User: The target is an AraC-type DNA-binding protein from Gammaproteobacteria.

Target sequence: MDDDLRAPERLTTTPYSPETANHHTQQVMMRYYEAWWQRDLDGLLALYSPTVEYNDFFQGCRIAPDALRDYLSACLSTTAEDTLHYTDRLRVDGDTATLQYQTPLSGSDSQAMICCCEVVTVCDGMITRVNEYASLLSQPQEKGSPSELDHRAASQRLGLSARQLSIMADDIQHYFTQQHPHLNADLNLVQVATATGYTRNQISFFLNHVMGCSFYQYLNRLRLRHVLTQWNDGKYSSKRIDDDAKAAGFHSLSTFYRCFREETGLSPKSYLQQKIAKKAD

Starting minibinder: SDDEEADELRQYLRFLAQVLINIKKSQGELKASRAREIDRAVDRSPDADPDELLDLLDDLLAEVEAALEPLPEEARRRILRRIEQFGRLFFG

Modelled complex:
Amino acid sequence: MDDDLRAPERLTTTPYSPETANHHTQQVMMRYYEAWWQRDLDGLLALYSPTVEYNDFFQGCRIAPDALRDYLSACLSTTAEDTLHYTDRLRVDGDTATLQYQTPLSGSDSQAMICCCEVVTVCDGMITRVNEYASLLSQPQEKGSPSELDHRAASQRLGLSARQLSIMADDIQHYFTQQHPHLNADLNLVQVATATGYTRNQISFFLNHVMGCSFYQYLNRLRLRHVLTQWNDGKYSSKRIDDDAKAAGFHSLSTFYRCFREETGLSPKSYLQQKIAKKAD
Amino acid sequence: SDDEEADELRQYLRFLAQVLINIKKSQGELKASRAREIDRAVDRSPDADPDELLDLLDDLLAEVEAALEPLPEEARRRILRRIEQFGRLFFG
């Protein structure tokens, strides 16, 4: 198409002369970016001073240098850099660089994202300080949804970095799309925690602050989508509506009918009548 | 300075070379001599004429674009997004 690959104009047009300190800091930050992109844990660790000060302000903690390998290893994922969107260019002033980026959180239909800023200090070609700031940003929610202040308070008790939160969102979505545990009418948070390896508090955080819903609301949404997919594939009968709801994991038919109307605007019978009429045309 | 501007251009060339190498590795087509040729052009020509560096840039961009062409659309879009991010982040 018309998407020809082009070099940034600064490289081919009006030159400018950044200070030598800025240049050296940028070189370190390019290696930092490349190490994350390549998922090169050893290469990434080699960039940090042995005495680096690493502050995770999303969790509200400092990461000791001897804990940094495990911490960074838990932040590496197969998809993290694929969805990351930088919201500004690298800003450098002497020995200090700032990266700003955001990542949409899986399962939120792009309505929730983690917004991050990393302030990195470089000395003698090594990173000596990282201040990682992050916030959960969500669009206005229904009345009763968590506020930004509630997000911040809950994130400090979460036990996950901002990058790990993004990984957890992916892991939970993968669990539900691959194993369909929601079809078990008796599914509870303990079972989800056991299957995913996350704590109940972490899963509740994801549901309340990323998805904006309760555990039961989340399950009912998935169960309803299962029924709708089945019926859109031609596997329906007006005599089997209640059986299809039960097979999708609904204990209560009144809950099924309410959720169905909320999602489709129609009763199940009216929905199926429309599909039969549309197919006959 | 001219030396710092050339060094920035060489940094971008090195990034593009790594992108190309990664694409070729995924396709089983990487020749070690080509990787060394790119590294030599980028690293071992400190006195290279700026026009020579810009010519290498044009060649490498064309090679990357050609290597992207047979990829599935999703993979191609992801790599192009990565290239655009790098340029905007560090040189934009």

All structures and binding effects discussed here are computed predictions, not measurements.

Binder D7 rests against target H23, Y12 against target P8 and L11, and E65 lies near the target's like-charged D4. Assume D7E/Y12F/E65A is introduced. Is binding predicted to drop?

Model: No, it's predicted to stay about level. E7 still meets target H23, while F12 and A65 make no lasting contact. The pose shifts, and gains elsewhere, such as binder R78 against target W37, may offset the losses. The starting design remains the current lead.

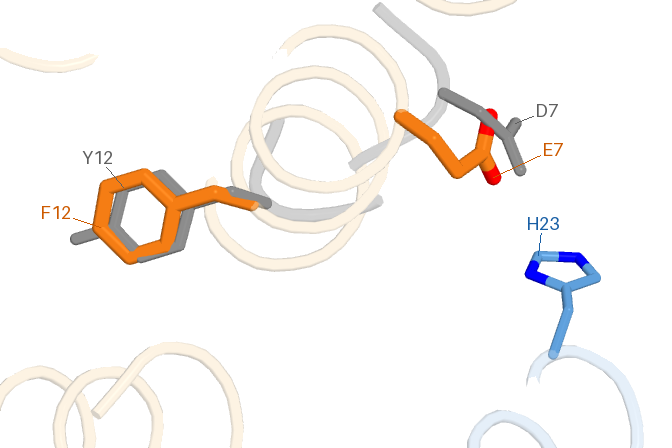
D7E/Y12F near target H23, with the old binder overlaid on the new pose; old side chains are gray, new ones orange and target residues blue. Each close-up shows one of several predicted models, with close polar atoms joined by dashes; some don't hold up in repeat predictions, and the text doesn't count them.

User: Binder R81 grazes target D82 and H85, and F86 sits against target M30 and Y33. Does R81V/F86S help or hurt?

Model: It hurts predicted binding, and the mutant cannot be placed reliably on the target. Losing the aromatic ring at 86 is the likelier cause, though the two swaps aren't separated.

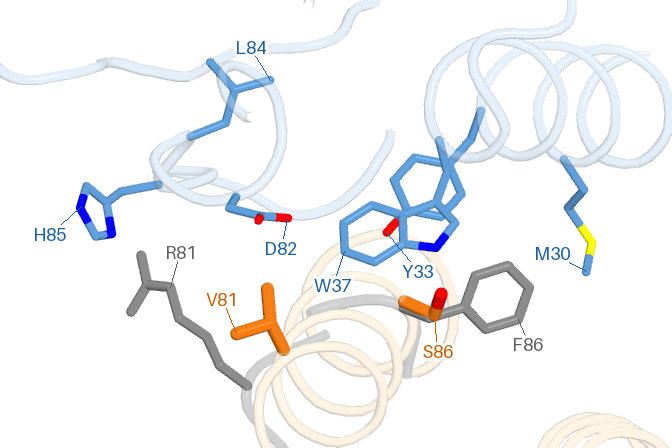
R81V/F86S with target M30, Y33, D82 and H85.

User: Binder Q11 touches target M30, and F91 nestles among target P8, L11 and M30. Does Q11R/F91Y push affinity up or down, in your opinion?

Model: Down, by prediction, with no dependable pose. Tyrosine may bring a hydroxyl into a nonpolar patch, or arginine's charge may be unwelcome beside target M30.

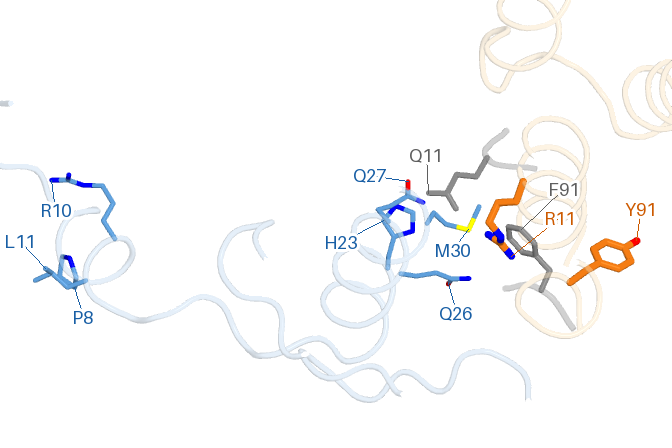
Q11R/F91Y with target P8, L11, Q27 and M30.

User: Binder E4 and L80 only brush target T20 and L5, respectively. F90 contacts target Q26, M29, M30, Y33 and L90, its backbone hydrogen-bonding to Q26. Is binding lower or higher after E4K/L80Y/F90G?

Model: Predicted binding is far lower, and no trustworthy pose emerges. Glycine removes the ring from a largely hydrophobic pocket, which probably matters most, although the other swaps may contribute.

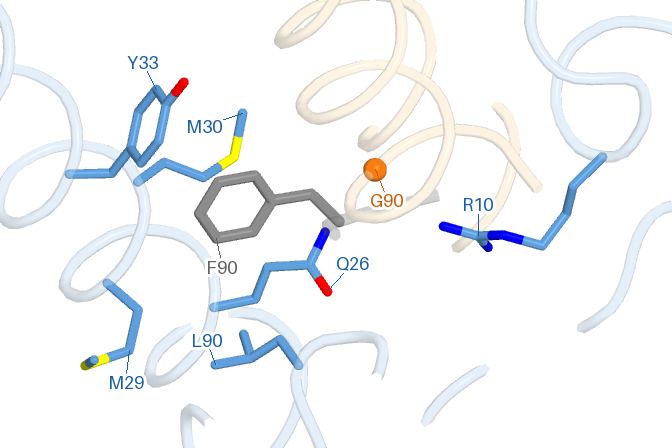
F90G overlaid on the earlier pose, with target Q26, M29, M30, Y33 and L90.

User: Binder R78 forms a salt bridge with target D82, which R81 grazes. L89 lies against target Y33, Y86, R89, L90 and L99, with a backbone hydrogen bond to L90. I'm worried R78K/R81S/L89F might wreck binding. Should I be?

Model: Yes, binding is predicted to worsen sharply, leaving the pose uncertain. Phenylalanine may be too bulky for the leucine's site, but the replaced arginines could also matter.

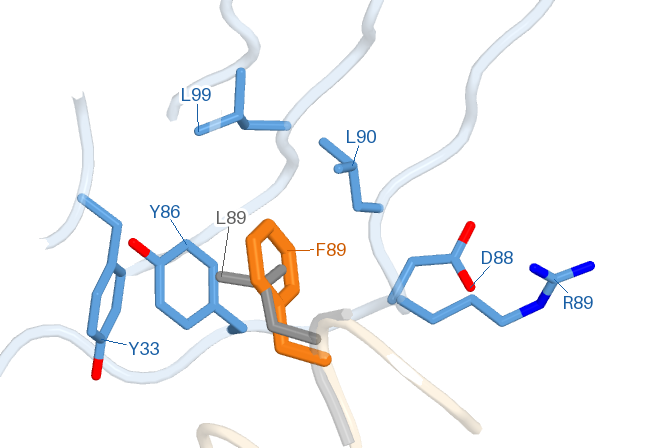
L89F with target Y33, Y86, R89, L90 and L99.

User: Binder Q18 has no stable target contact, while F90 occupies its pocket. Assume Q18R/F90E is introduced. Is binding predicted to drop?

Model: Yes, it's predicted to drop steeply, with no reliable placement. Burying a carboxylate among target M29, M30 and L90 would be costly, so F90E is the main suspect.

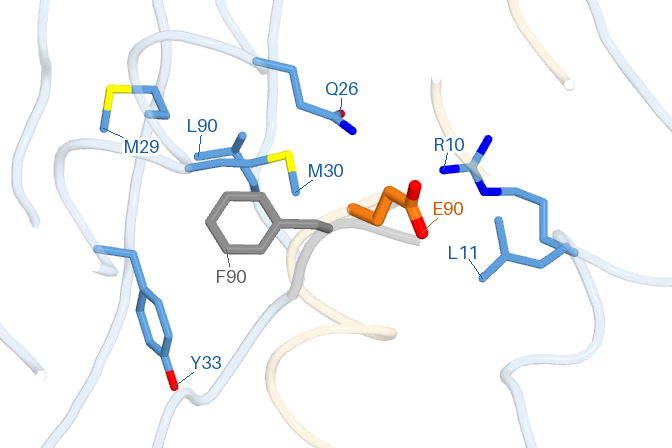
F90E overlaid on the earlier pose, with target M29, M30, Y33 and L90.

User: Binder L54 skims target L11 and T12, and L89 sits by target Y86 and L90. Does L54Y/L89Y help or hurt?

Model: It hurts predicted binding badly, and the pose is unresolved. Another mutant with an aromatic at 89 faring poorly suggests limited room there, though neither isolates that swap.

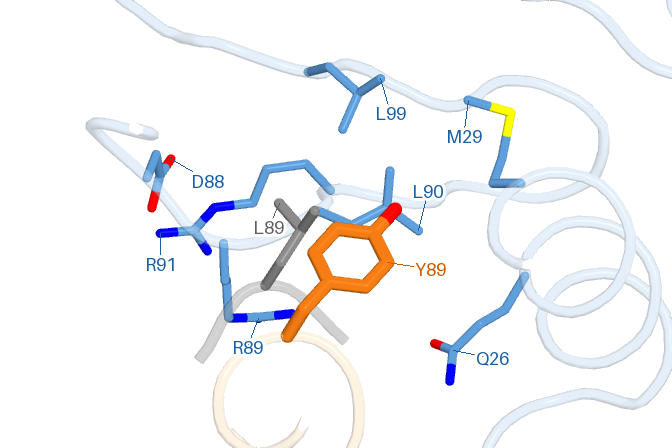
L89Y overlaid on the earlier pose, with target M29, R89, L90 and L99.

User: Binder E8 makes a salt bridge with target R10, and N22 leans on target W37. I'd welcome your opinion on whether E8D/N22R pushes affinity up or down.

Model: Up, by a large predicted margin, making this the current lead. D8 trades the salt bridge for hydrogen bonds to target H23 and Q27. R22 keeps target W37 and adds a hydrogen bond to Q38. Binder F15 and V19 also settle against that tryptophan, and binder L9 against target L11. The shorter acid and longer arginine may seat the first helix better, but their shares are unknown.

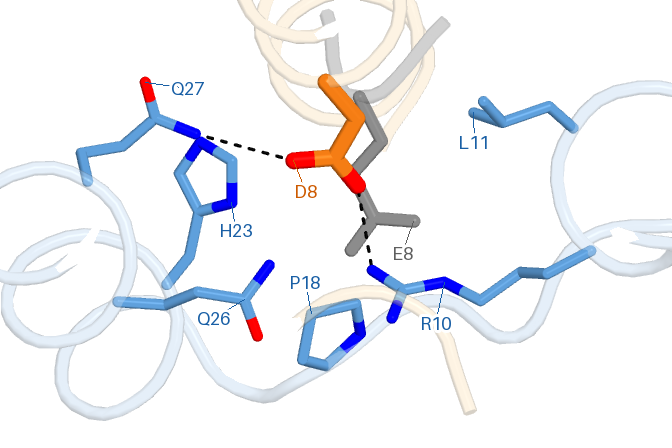
E8D with target R10, H23 and Q27.

User: In the current lead, E4 hydrogen-bonds to target T20 and touches H23, while binder E84 grazes target M1. Is binding lower or higher after E4R/E84M?

Model: Lower, the predictions say. R4 forms a salt bridge with target E19 instead, and M84 finds no consistent partner. The new bridge apparently fails to repay the lost contacts, which include one between binder R76 and target D3.

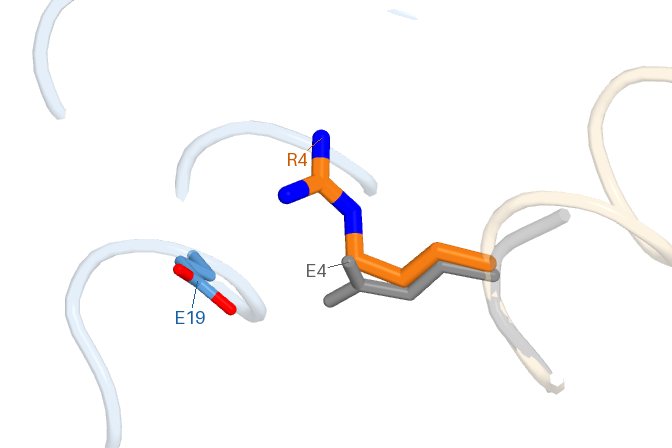
E4R near target E19, with the old binder overlaid on the new pose.

User: Binder L13 and D39 have no lasting target contacts, and L89 touches target Y33, Y86, R89, L90 and L99. Should I worry that L13V/D39F/L89V might wreck binding?

Model: No, it's predicted to enhance binding, and this mutant becomes the current lead. V89 retains only target Y86 and L90, including the backbone hydrogen bond. V13 and F39 stay off the interface, while binder R14 gains contact with target R31. A compact side chain seems sufficient at 89, but the contacts don't clearly explain the gain.

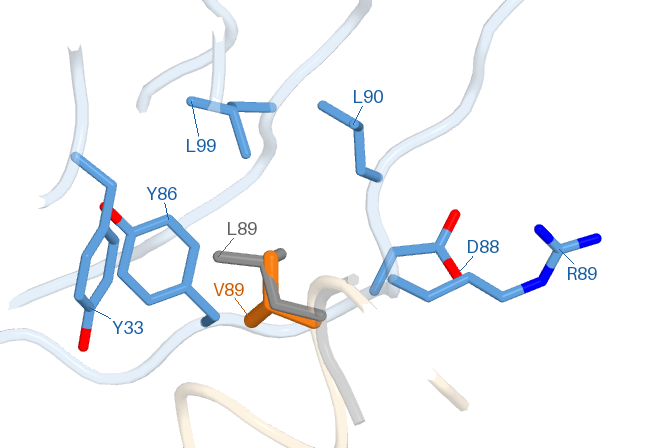
L89V with target Y33, Y86, L90 and L99.

User: Binder Q18 now hydrogen-bonds to target E34 and Q38. Q85 hydrogen-bonds to target Y33 and the L84 backbone, and rests on Y33 and Y86. Assume Q18K/Q85E is introduced. Is binding predicted to drop?

Model: Yes, it's predicted to drop. K18 exchanges its hydrogen bonds for a salt bridge with target E34. E85 keeps the bond to target Y33, but its backbone partner becomes Y86. Binder S1 and E4 lose hydrogen bonds to target S17 and T20, so the added charges may unsettle the overall fit.

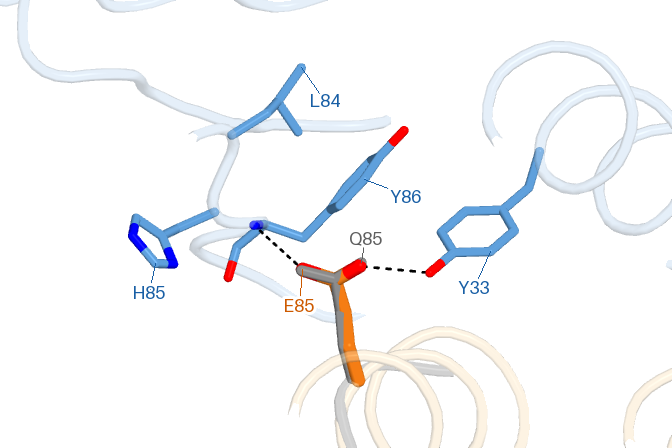
Q85E with target Y33, L84, H85 and Y86.

User: Binder R22 lies on target W37 and hydrogen-bonds to Q38, while binder G92 has no regular partner. Does R22Y/G92Q help or hurt?

Model: It hurts modelled binding. Y22 keeps target W37 but loses Q38, and Q92 merely brushes target R10 and R89. Arginine may suit this spot because it can both stack and reach a polar partner, though contacts also rearrange elsewhere.

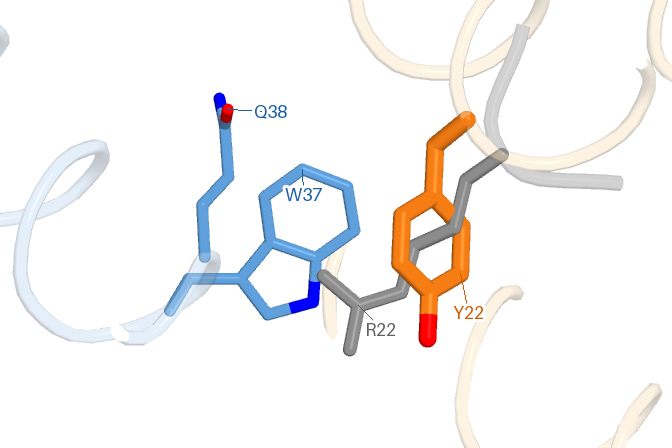
R22Y with target W37 and Q38.

User: Binder Q11 hydrogen-bonds to target Q27 and touches M30, while binder I21 makes no persistent contact. Would you say Q11F/I21R pushes affinity up or down?

Model: Down, as computed. F11 lies against target Q27, M30 and R31 without the hydrogen bond, and R21 stays unengaged. Binder S1 and E4 again lose their bonds. Extra nonpolar contact seems a poor substitute for polar pairing here.

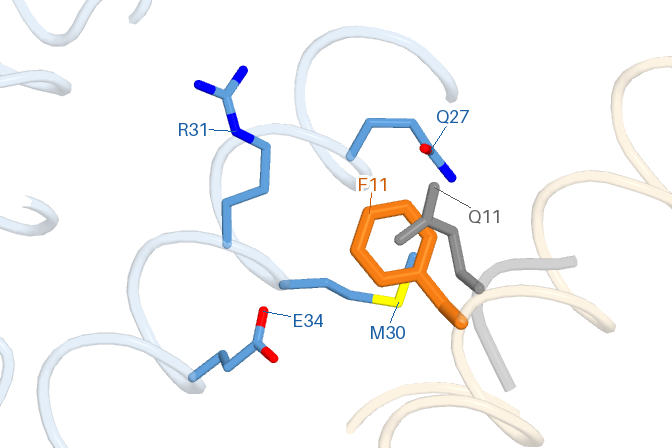
Q11F with target Q27, M30, R31 and E34.

User: Binder Q85 bonds to target Y33 and L84, F90 sits among target M29, M30, Y33 and L90, and F91 covers target P8, L11 and M30. Is binding lower or higher after Q85N/F90S/F91H?

Model: Far lower in the prediction, with no credible pose. Making both phenylalanines polar probably strips the interface of its hydrophobic center, and the shorter N85 may add to the loss.

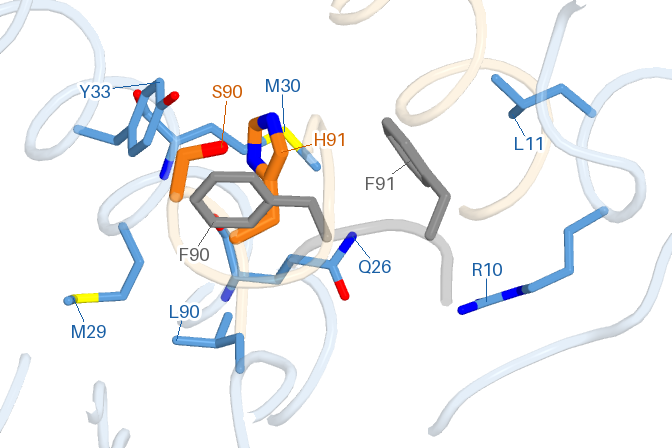
F90S/F91H overlaid on the earlier pose, with target L11, M29, M30, Y33 and L90.

User: Binder Y12 contacts target A7, P8 and L11, and Q18 bonds to target E34 and Q38. I'm worried Y12Q/Q18I might wreck binding. Should I be?

Model: Yes, binding is predicted to worsen. Q12 disengages, I18 touches target E34, W37 and Q38 without hydrogen bonds, and binder S1 and E4 lose theirs. The earlier Y12F mutant also lost its contacts at 12 yet held level, which tentatively points to Q18I.

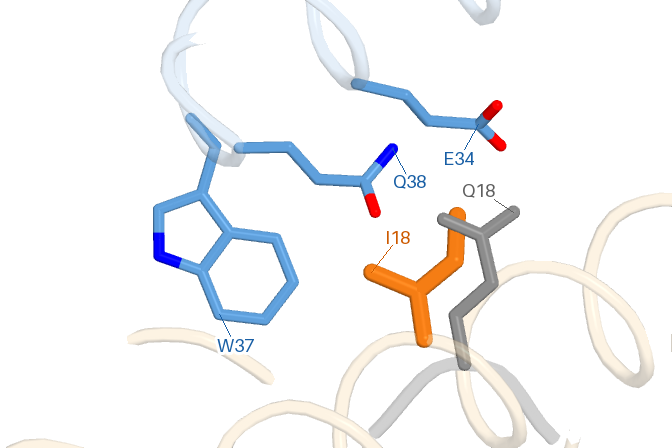
Q18I with target E34, W37 and Q38.

User: Which design comes out best overall?

Model: The one carrying E8D/N22R and L13V/D39F/L89V, which is predicted to bind far better than the start and has a confidently modelled interface.

Its sequence: SDDEEADDLRQYVRFLAQVLIRIKKSQGELKASRAREIFRAVDRSPDADPDELLDLLDDLLAEVEAALEPLPEEARRRILRRIEQFGRVFFG

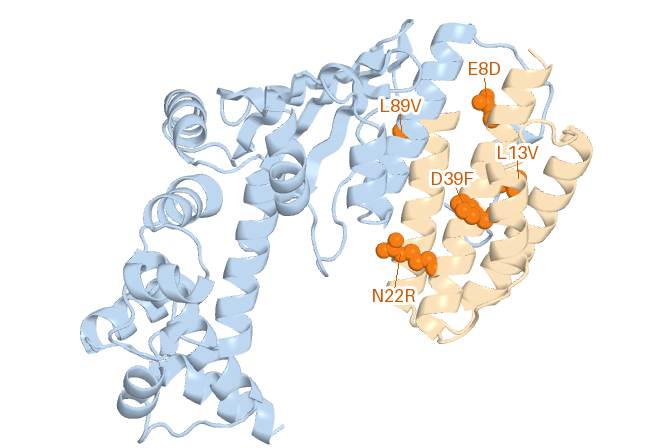
The whole final complex, target pale blue and binder pale orange, with side chains that differ from the start as orange spheres.

User: What does this target want from a binder?

Model: The swaps come in groups, so preferences at single positions are inferences. The predictions favor a hydrophobic center, with binder F86, F90 and F91 covering the patch around target L11, M29, M30 and Y33. Beside it, position 89 suits an aliphatic residue, valine or leucine, whose backbone pairs with target L90, and glutamine at 85 bonds to target Y33.

Along the binder's first helix, they favor well-matched hydrogen bonds: E4 to target T20, D8 to H23, Q11 to Q27, Q18 to E34 and Q38, and R22 to Q38. Binder F15, V19 and R22 together cover target W37.

They disfavor small or polar replacements for the three phenylalanines, aromatics at 89, and trading the first helix's hydrogen bonds for nonpolar bulk or for new salt bridges at 4 and 18.